# Side-chain choices in a minibinder against a bacterial GIY-YIG protein

The target, a bacterial GIY-YIG domain-containing protein: MEYFVYYIYSKKLDKFYIGKTNDLRRRLKEHNNGEEKYTQKGAPWLLIGYIEYKNNNEATKSELKLKKAKNPKYVNWYIKTYGKNTI

The starting design, an 84-residue minibinder: NNNMTPEEKKYFAARFEALEDLLMDVMNEADGYMSDEEINQLFKEMEVIVQLFEEGKVEELKKKMPEQRAKLAKILKELKAMSQ

A model of the two together, with the target as the first chain:
Amino acid sequence: MEYFVYYIYSKKLDKFYIGKTNDLRRRLKEHNNGEEKYTQKGAPWLLIGYIEYKNNNEATKSELKLKKAKNPKYVNWYIKTYGKNTI
Amino acid sequence: NNNMTPEEKKYFAARFEALEDLLMDVMNEADGYMSDEEINQLFKEMEVIVQLFEEGKVEELKKKMPEQRAKLAKILKELKAMSQ
């Protein structure tokens, strides 16, 4: 099973959100359809990038690290280093 | 091509993780105090270390990683002092 740590941006709120999922396409639809209370006010959310992991422990460690980041430039660098930027 | 032993890879990977954490701490304090050029230089320096790791340059890593740690630690200390 694959695990994704992902990074999304709301232009409306000028805010970023870090999440983890095993189904990136479904999760993005949930954010953009207003199905998540945390993020519903910020729809539409743009996928900035993601990192794919083979195991949940590594994905969780990375998610927790990135949630501590307050500066988007660090997150962008981290995803460029270990993952895939979609923009 | 990488000639590093599994033990060397573990050693330097752990050290690089510590650099990443320190870089994150710097970036969390940087807003309003560091220029984009200063920030981009730090990212370039980290990318040099990644390249050295990929190329298996053990002796260069032994020199470069402590230097980078000391630099980031000094910058973080200065940033925290300025935000007081």
């Amino acid at each position: 099973m694959e695990y994704f740590v992902y990074y999304i941006y709301s232009k409306k709120l000028d805010k970023f959100y870090i999440g983890k999922t095993n189904d990136l396409r479904r999760r993005l639809k949930e954010h953009n359809n207003g199905e998540e209370k945390y993020t519903q006010k910020g729809a539409p959310w743009l996928l900035i990038g993601y990192i794919e992991y083979k195991n949940n422990n590594e994905a969780t460690k990375s998610e927790l690290k990135l949630k501590k980041a307050k500066n988007p430039k660090y997150v962008n660098w981290y995803i460029k280093t270990y993952g895939k930027n979609t923009i | 091509n990488n000639n590093m032993t599994p033990e060397e890879k573990k050693y330097f990977a752990a050290r690089f993780e510590a650099l990443e954490d320190l870089l994150m701490d710097v970036m969390n304090e940087a807003d309003g105090y560091m220029s984009d050029e200063e920030i981009n230089q730090l990212f370039k320096e980290m990318e040099v270390i990644v390249q050295l790791f990929e190329e298996g340059k053990v002796e260069e890593l032994k020199k470069k990683m402590p230097e980078q740690r000391a630099k980031l630690a000094k910058i973080l200390k200065e940033l925290k002092a300025m935000s007081q």

The site was a lysine-rich, largely helical patch of the target, with an aromatic cluster of Tyr74, Trp77 and Tyr82 and a loop from Ala69 to Asn71. The binder met it with helices 1 and 2. All structures and binding outcomes here were computed, and none was measured. Each candidate was made from, and compared with, the best design so far, called the parent.

## The rim and the loop

The first candidate changed binder Glu54, a helix 2 residue with no steady target contact, to Arg. The mutation boosted predicted affinity and was kept. Arg54 hydrogen-bonded to the backbone of target Thr81, and binder Val50 settled against the same threonine. Arginine probably helped because it can donate a hydrogen bond to a backbone carbonyl, as glutamate cannot.

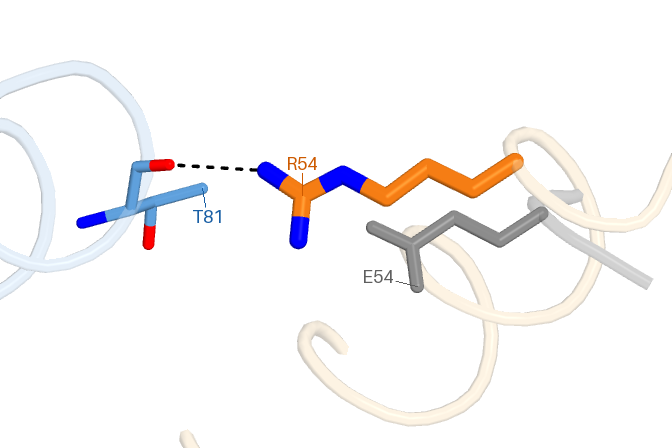
Binder Glu54 to Arg beside target Thr81, with the old side chain gray, the new one orange and the target blue. Dashes in these pictures mark polar contacts in a single prediction; the description keeps to bonds found in a majority of the models.

The next paired binder Met24 to Phe with Met46 to Phe. Met24 had rested on target Lys68, Ala69 and Tyr74, and Met46 on target Trp77. Binding was predicted to be on par with the parent, which stayed. The rings preserved those contacts and Phe24 added target Lys65, but backbone hydrogen bonds from binder Glu20 and Met27 disappeared, so gains and losses may have cancelled.

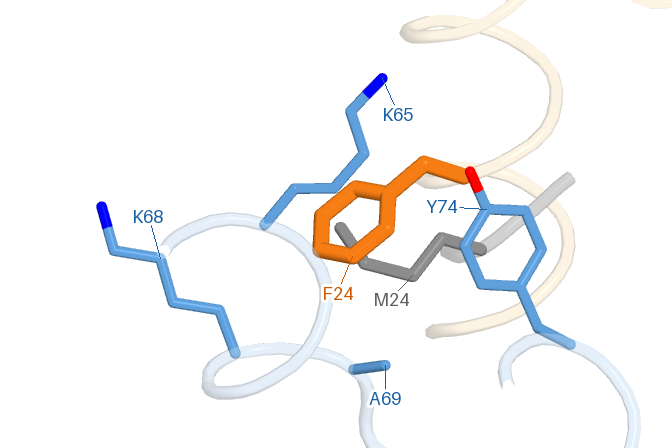
Binder Met24 to Phe among target Lys65, Lys68, Ala69 and Tyr74.

Binder Ile39, which only grazed target Lys73, was changed to Gln. This variant was modelled to bind more strongly and became the parent. Gln39 lay against that lysine and hydrogen-bonded to target Asn71. An amide presumably suited this polar loop edge better than a branched hydrocarbon.

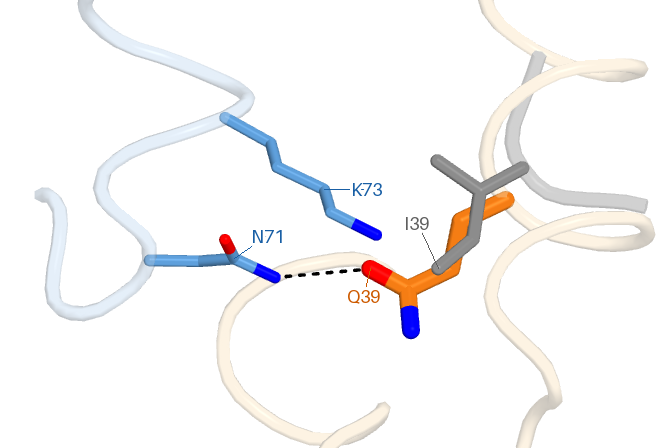
Binder Ile39 to Gln near target Asn71 and Lys73.

## Around target Lys73

Binder Phe43, seated on target Lys73, Tyr74 and Trp77, was changed to Lys. The predicted grip was far worse, and the mutation was dropped. Of those partners, Lys43 retained only Trp77. The likely cost was lost nonpolar packing, compounded by a positive charge beside a target lysine.

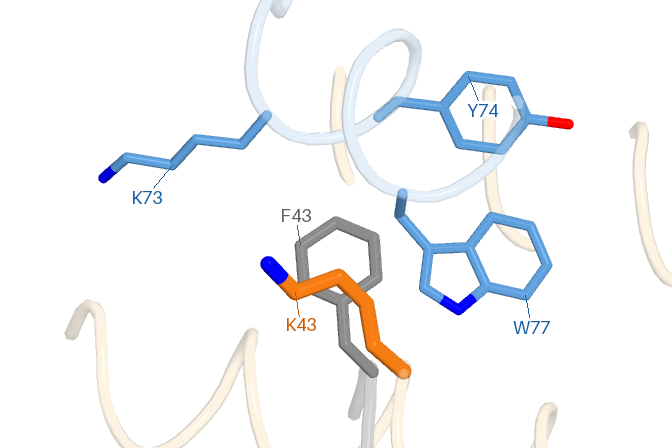
Binder Phe43 to Lys against target Lys73, Tyr74 and Trp77.

Binder Gln39 to Leu replaced the side chain touching target Asn71 and Lys73. The computed interaction weakened, so Gln39 stayed. Leu39 made no hydrogen bond and merely brushed the lysine, as isoleucine had, supporting the idea that the amide was what mattered.

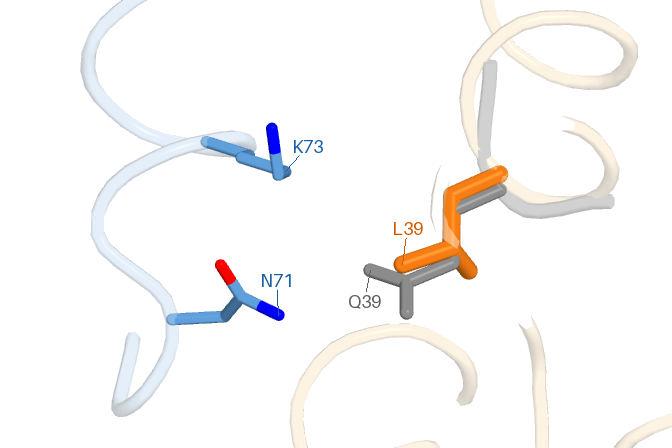
Binder Gln39 to Leu near target Asn71 and Lys73.

Binder Phe43 to Asn put a small polar group where the ring had met target Lys73, Tyr74 and Trp77. In the model the binder held less tightly, and Phe43 remained. Asn43 touched target Trp77 and hydrogen-bonded to the backbone of Lys73, which apparently did not repay the lost packing.

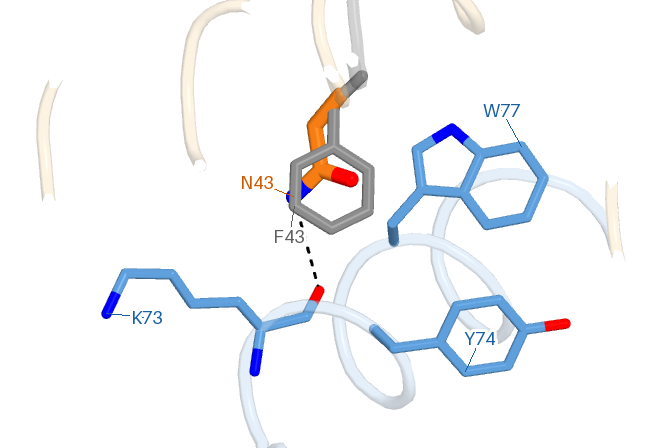
Binder Phe43 to Asn against target Lys73, Tyr74 and Trp77.

## The aromatic cluster and its flanking lysines

On helix 1, binder Glu20 was changed to Leu. The glutamate had formed a salt bridge with target Lys65, lain against Trp77 and Tyr82, and hydrogen-bonded to Tyr82 and, through its own backbone, Tyr74. The mutation compromised predicted affinity and was discarded. Leu20 kept only the backbone bond and the Trp77 contact. Binder Glu17 paired with target Lys65 instead, seemingly an inadequate substitute.

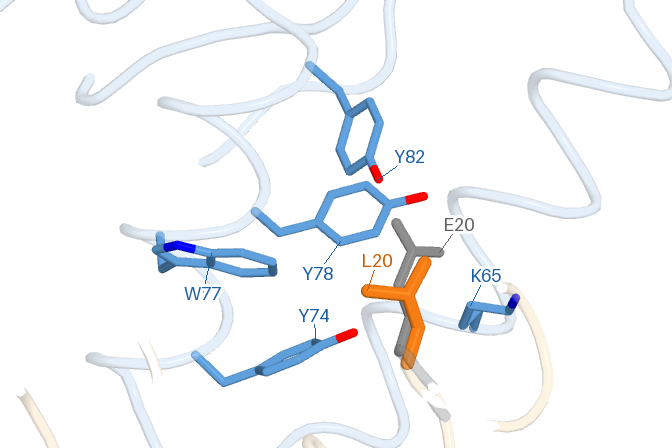
Binder Glu20 to Leu amid target Lys65, Tyr74, Trp77, Tyr78 and Tyr82.

Binder Phe43 to Trp enlarged the ring lying on target Lys73, Tyr74 and Trp77. Expected binding was far weaker than the parent's, and the candidate was set aside. The model gave no reliable placement, so there were no contacts to interpret. The indole may simply have been too bulky.

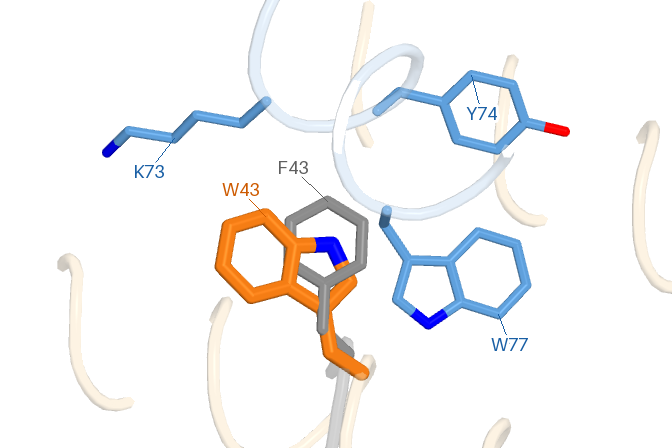
Binder Phe43 to Trp with target Lys73, Tyr74 and Trp77.

Binder Asp36 to Thr and Glu47 to Ile came together. Asp36 had formed a salt bridge with target Lys73, while Glu47 paired with target Lys80 and leaned on Trp77. The variant was computed to bind less strongly, and neither mutation was kept. Thr36 hardly reached its lysine, and Ile47 retained only the tryptophan contact. Lost charge pairing was a plausible cause, though the cost could not be assigned to either position.

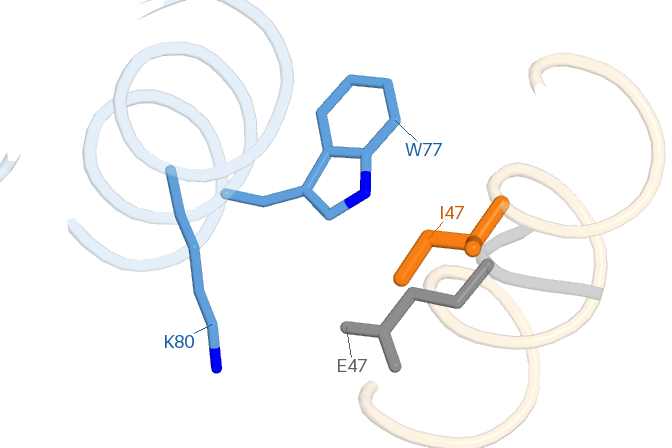
Binder Glu47 to Ile beside target Trp77 and Lys80.

Binder Phe16, in glancing contact with target Tyr82, was changed to Trp. The modelled grip was about the same, so the parent stood. Trp16 reached target Trp77 and hydrogen-bonded to Tyr82, but binder Glu20 lost its backbone bond to target Tyr74, perhaps offsetting the gain.

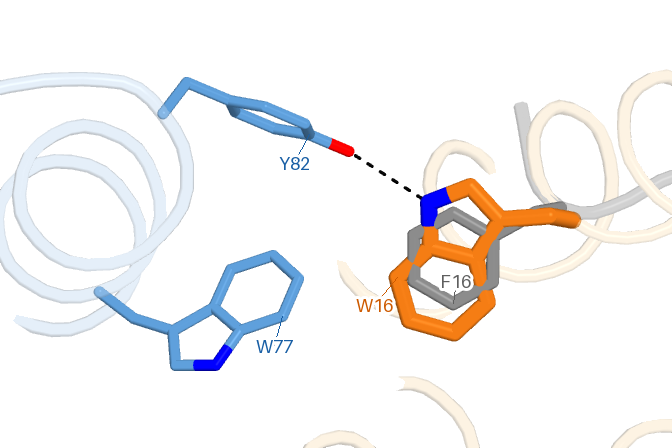
Binder Phe16 to Trp beside target Trp77 and Tyr82.

Binder Phe16 to Val was then combined with Glu47 to Ser. Phe16 had skimmed target Tyr82, and Glu47 had engaged target Trp77 and Lys80. The predicted interaction strengthened, and both mutations were carried forward. Val16 remained peripheral, while Ser47 gave up the salt bridge and hydrogen-bonded to target Trp77. Binder Val50 gained contact with target Tyr82, and binder Leu23 left target Trp77. Smaller side chains may have let the helices settle differently, but neither mutation was tested alone.

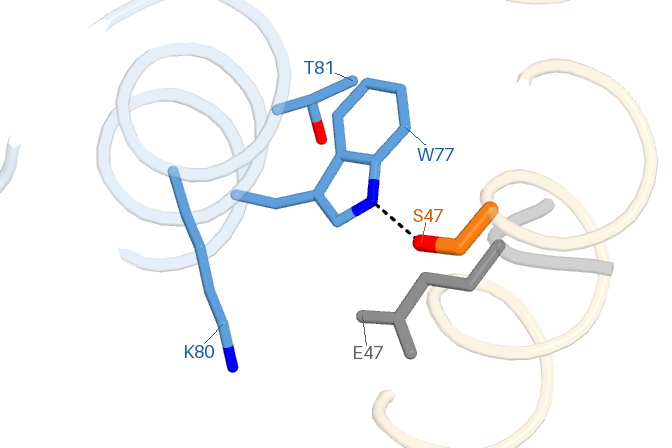
Binder Glu47 to Ser near target Trp77, Lys80 and Thr81.

Binder Phe43 to Leu replaced the ring on target Lys73, Tyr74 and Trp77 with an aliphatic group. In the model the binder held about as tightly, and the parent was retained. Leu43 lost Tyr74 but kept the other partners, while binder Met27, Asp36 and Gln39 closed around target Lys73. Set beside Lys, Asn and Trp, this suggested that nonpolar character and moderate size mattered more than aromaticity.

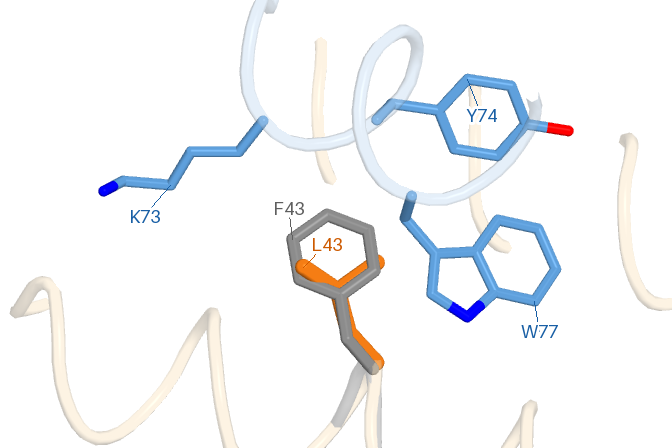
Binder Phe43 to Leu against target Lys73, Tyr74 and Trp77.

Binder Glu20 to Trp altered the residue linking target Lys65 with the aromatic cluster. The mutation severely compromised predicted affinity and was rejected. Trp20 kept the hydrogen bonds and extended its packing to target Tyr78, but the salt bridge passed to binder Glu17, as it had with leucine. The missing carboxylate was probably the shared problem, perhaps aggravated here by bulk.

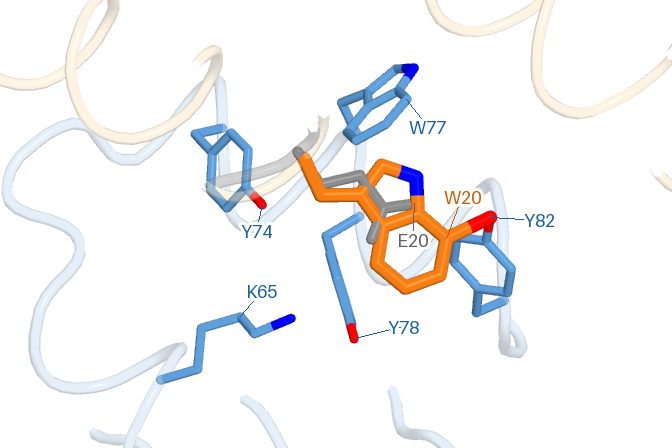
Binder Glu20 to Trp amid target Lys65, Tyr74, Trp77, Tyr78 and Tyr82.

## Along binder helix 1

Binder Leu19, which had no consistent target contact, was changed to Val. Binding was expected to roughly match the parent's, and Leu19 stayed. Val19 also stood clear of the target, which probably explained the indifference despite small shifts elsewhere.

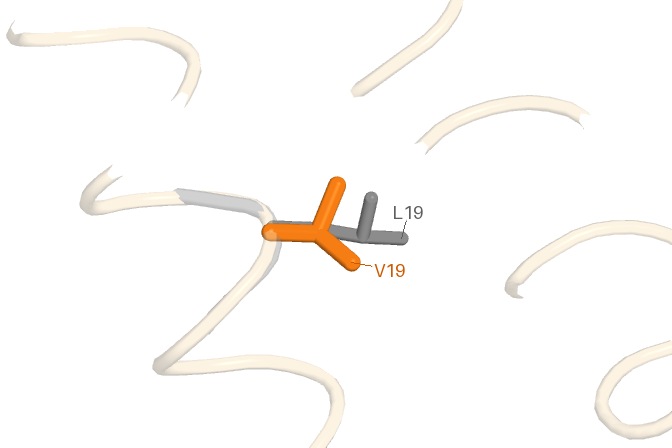
Binder Leu19 to Val, with no target residue close enough to draw.

Binder Asp21 to Tyr was paired with Asn28 to Tyr. Asp21 had formed a salt bridge with target Lys65; Asn28 had hydrogen-bonded to the backbone of target Lys68 and Lys70 and nestled against Ala69 and Lys70. The variant was predicted to bind less strongly and was dropped. Tyr21 lay on target Lys65 and Tyr28 on Lys70, without the polar bonds. Packing was apparently a poor exchange, though either mutation or both could have been responsible.

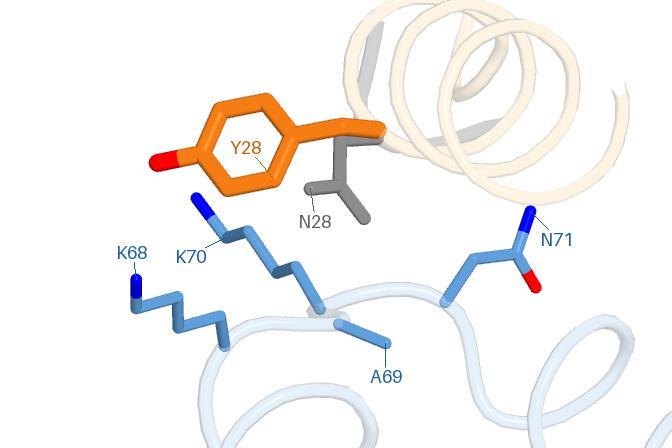
Binder Asn28 to Tyr along target Lys68, Ala69, Lys70 and Asn71.

Binder Met24, resting on target Lys68, Ala69 and Tyr74, was changed to Ile. The computed grip was about the same, leaving the parent in place. Ile24 held those contacts and added target Lys65, as phenylalanine had, so this surface seemed to accept several nonpolar shapes.

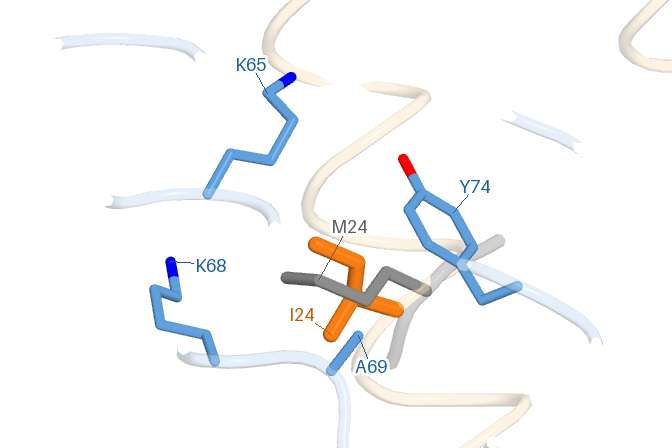
Binder Met24 to Ile among target Lys65, Lys68, Ala69 and Tyr74.

Binder Val16 to Leu lengthened a side chain that scarcely reached target Tyr82. The predicted interaction persisted essentially unchanged, and Val16 stayed. Leu16 was equally peripheral, which probably accounted for the result, although binder Leu23 regained target Trp77.

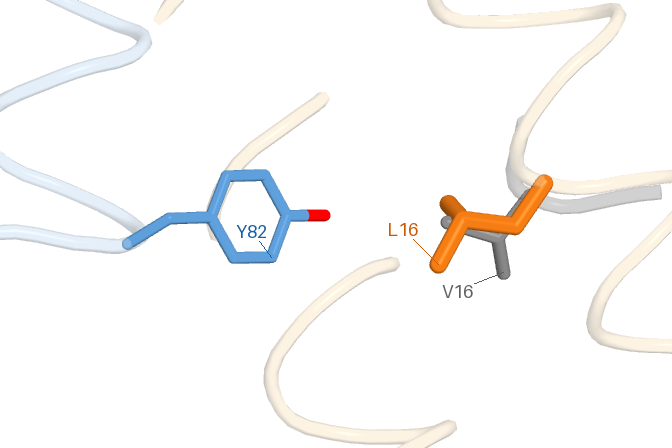
Binder Val16 to Leu beside target Tyr82.

## The whole interface

The best design carried Phe16 to Val, Ile39 to Gln, Glu47 to Ser and Glu54 to Arg. It was predicted to bind far better than the start, with a confidently modelled interface.

Its sequence: NNNMTPEEKKYFAARVEALEDLLMDVMNEADGYMSDEEQNQLFKEMSVIVQLFREGKVEELKKKMPEQRAKLAKILKELKAMSQ

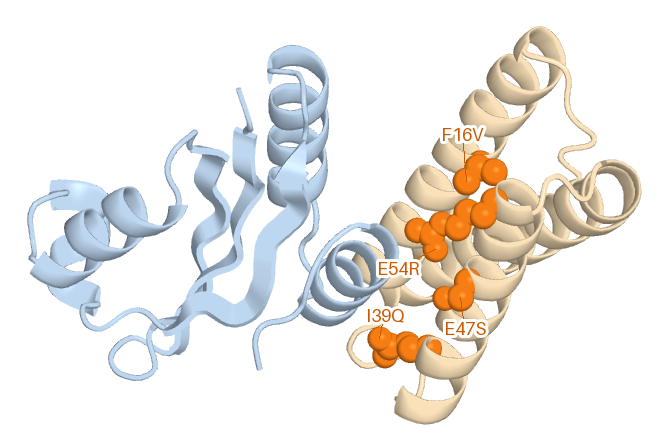
The final complex, with the target pale blue, the binder pale orange and side chains that differ from the start as orange spheres.

The predictions favored a nonpolar center, with binder Leu23, Met24, Met27, Phe43, Met46 and Val50 covering the target's aromatic cluster. Binder position 43 did best with Phe or Leu, whereas position 24 tolerated varied hydrophobic shapes, and positions 16 and 19 seemed permissive.

Around that center, they favored polar partners. Binder Glu20 paired with target Lys65, and binder Glu17, Asp21 and Asp36 also met target lysines. The binder's amides at 28 and 39 bonded to the loop, and its Arg54 to the backbone at the rim. Binder Ser47 was favored too, though tested only alongside the change at 16. The changes to avoid, by these predictions, were Lys, Asn or Trp at binder position 43, hydrophobic replacements at 20 or 39, and the paired swaps that stripped polar bonds from 21 and 28 or from 36 and 47.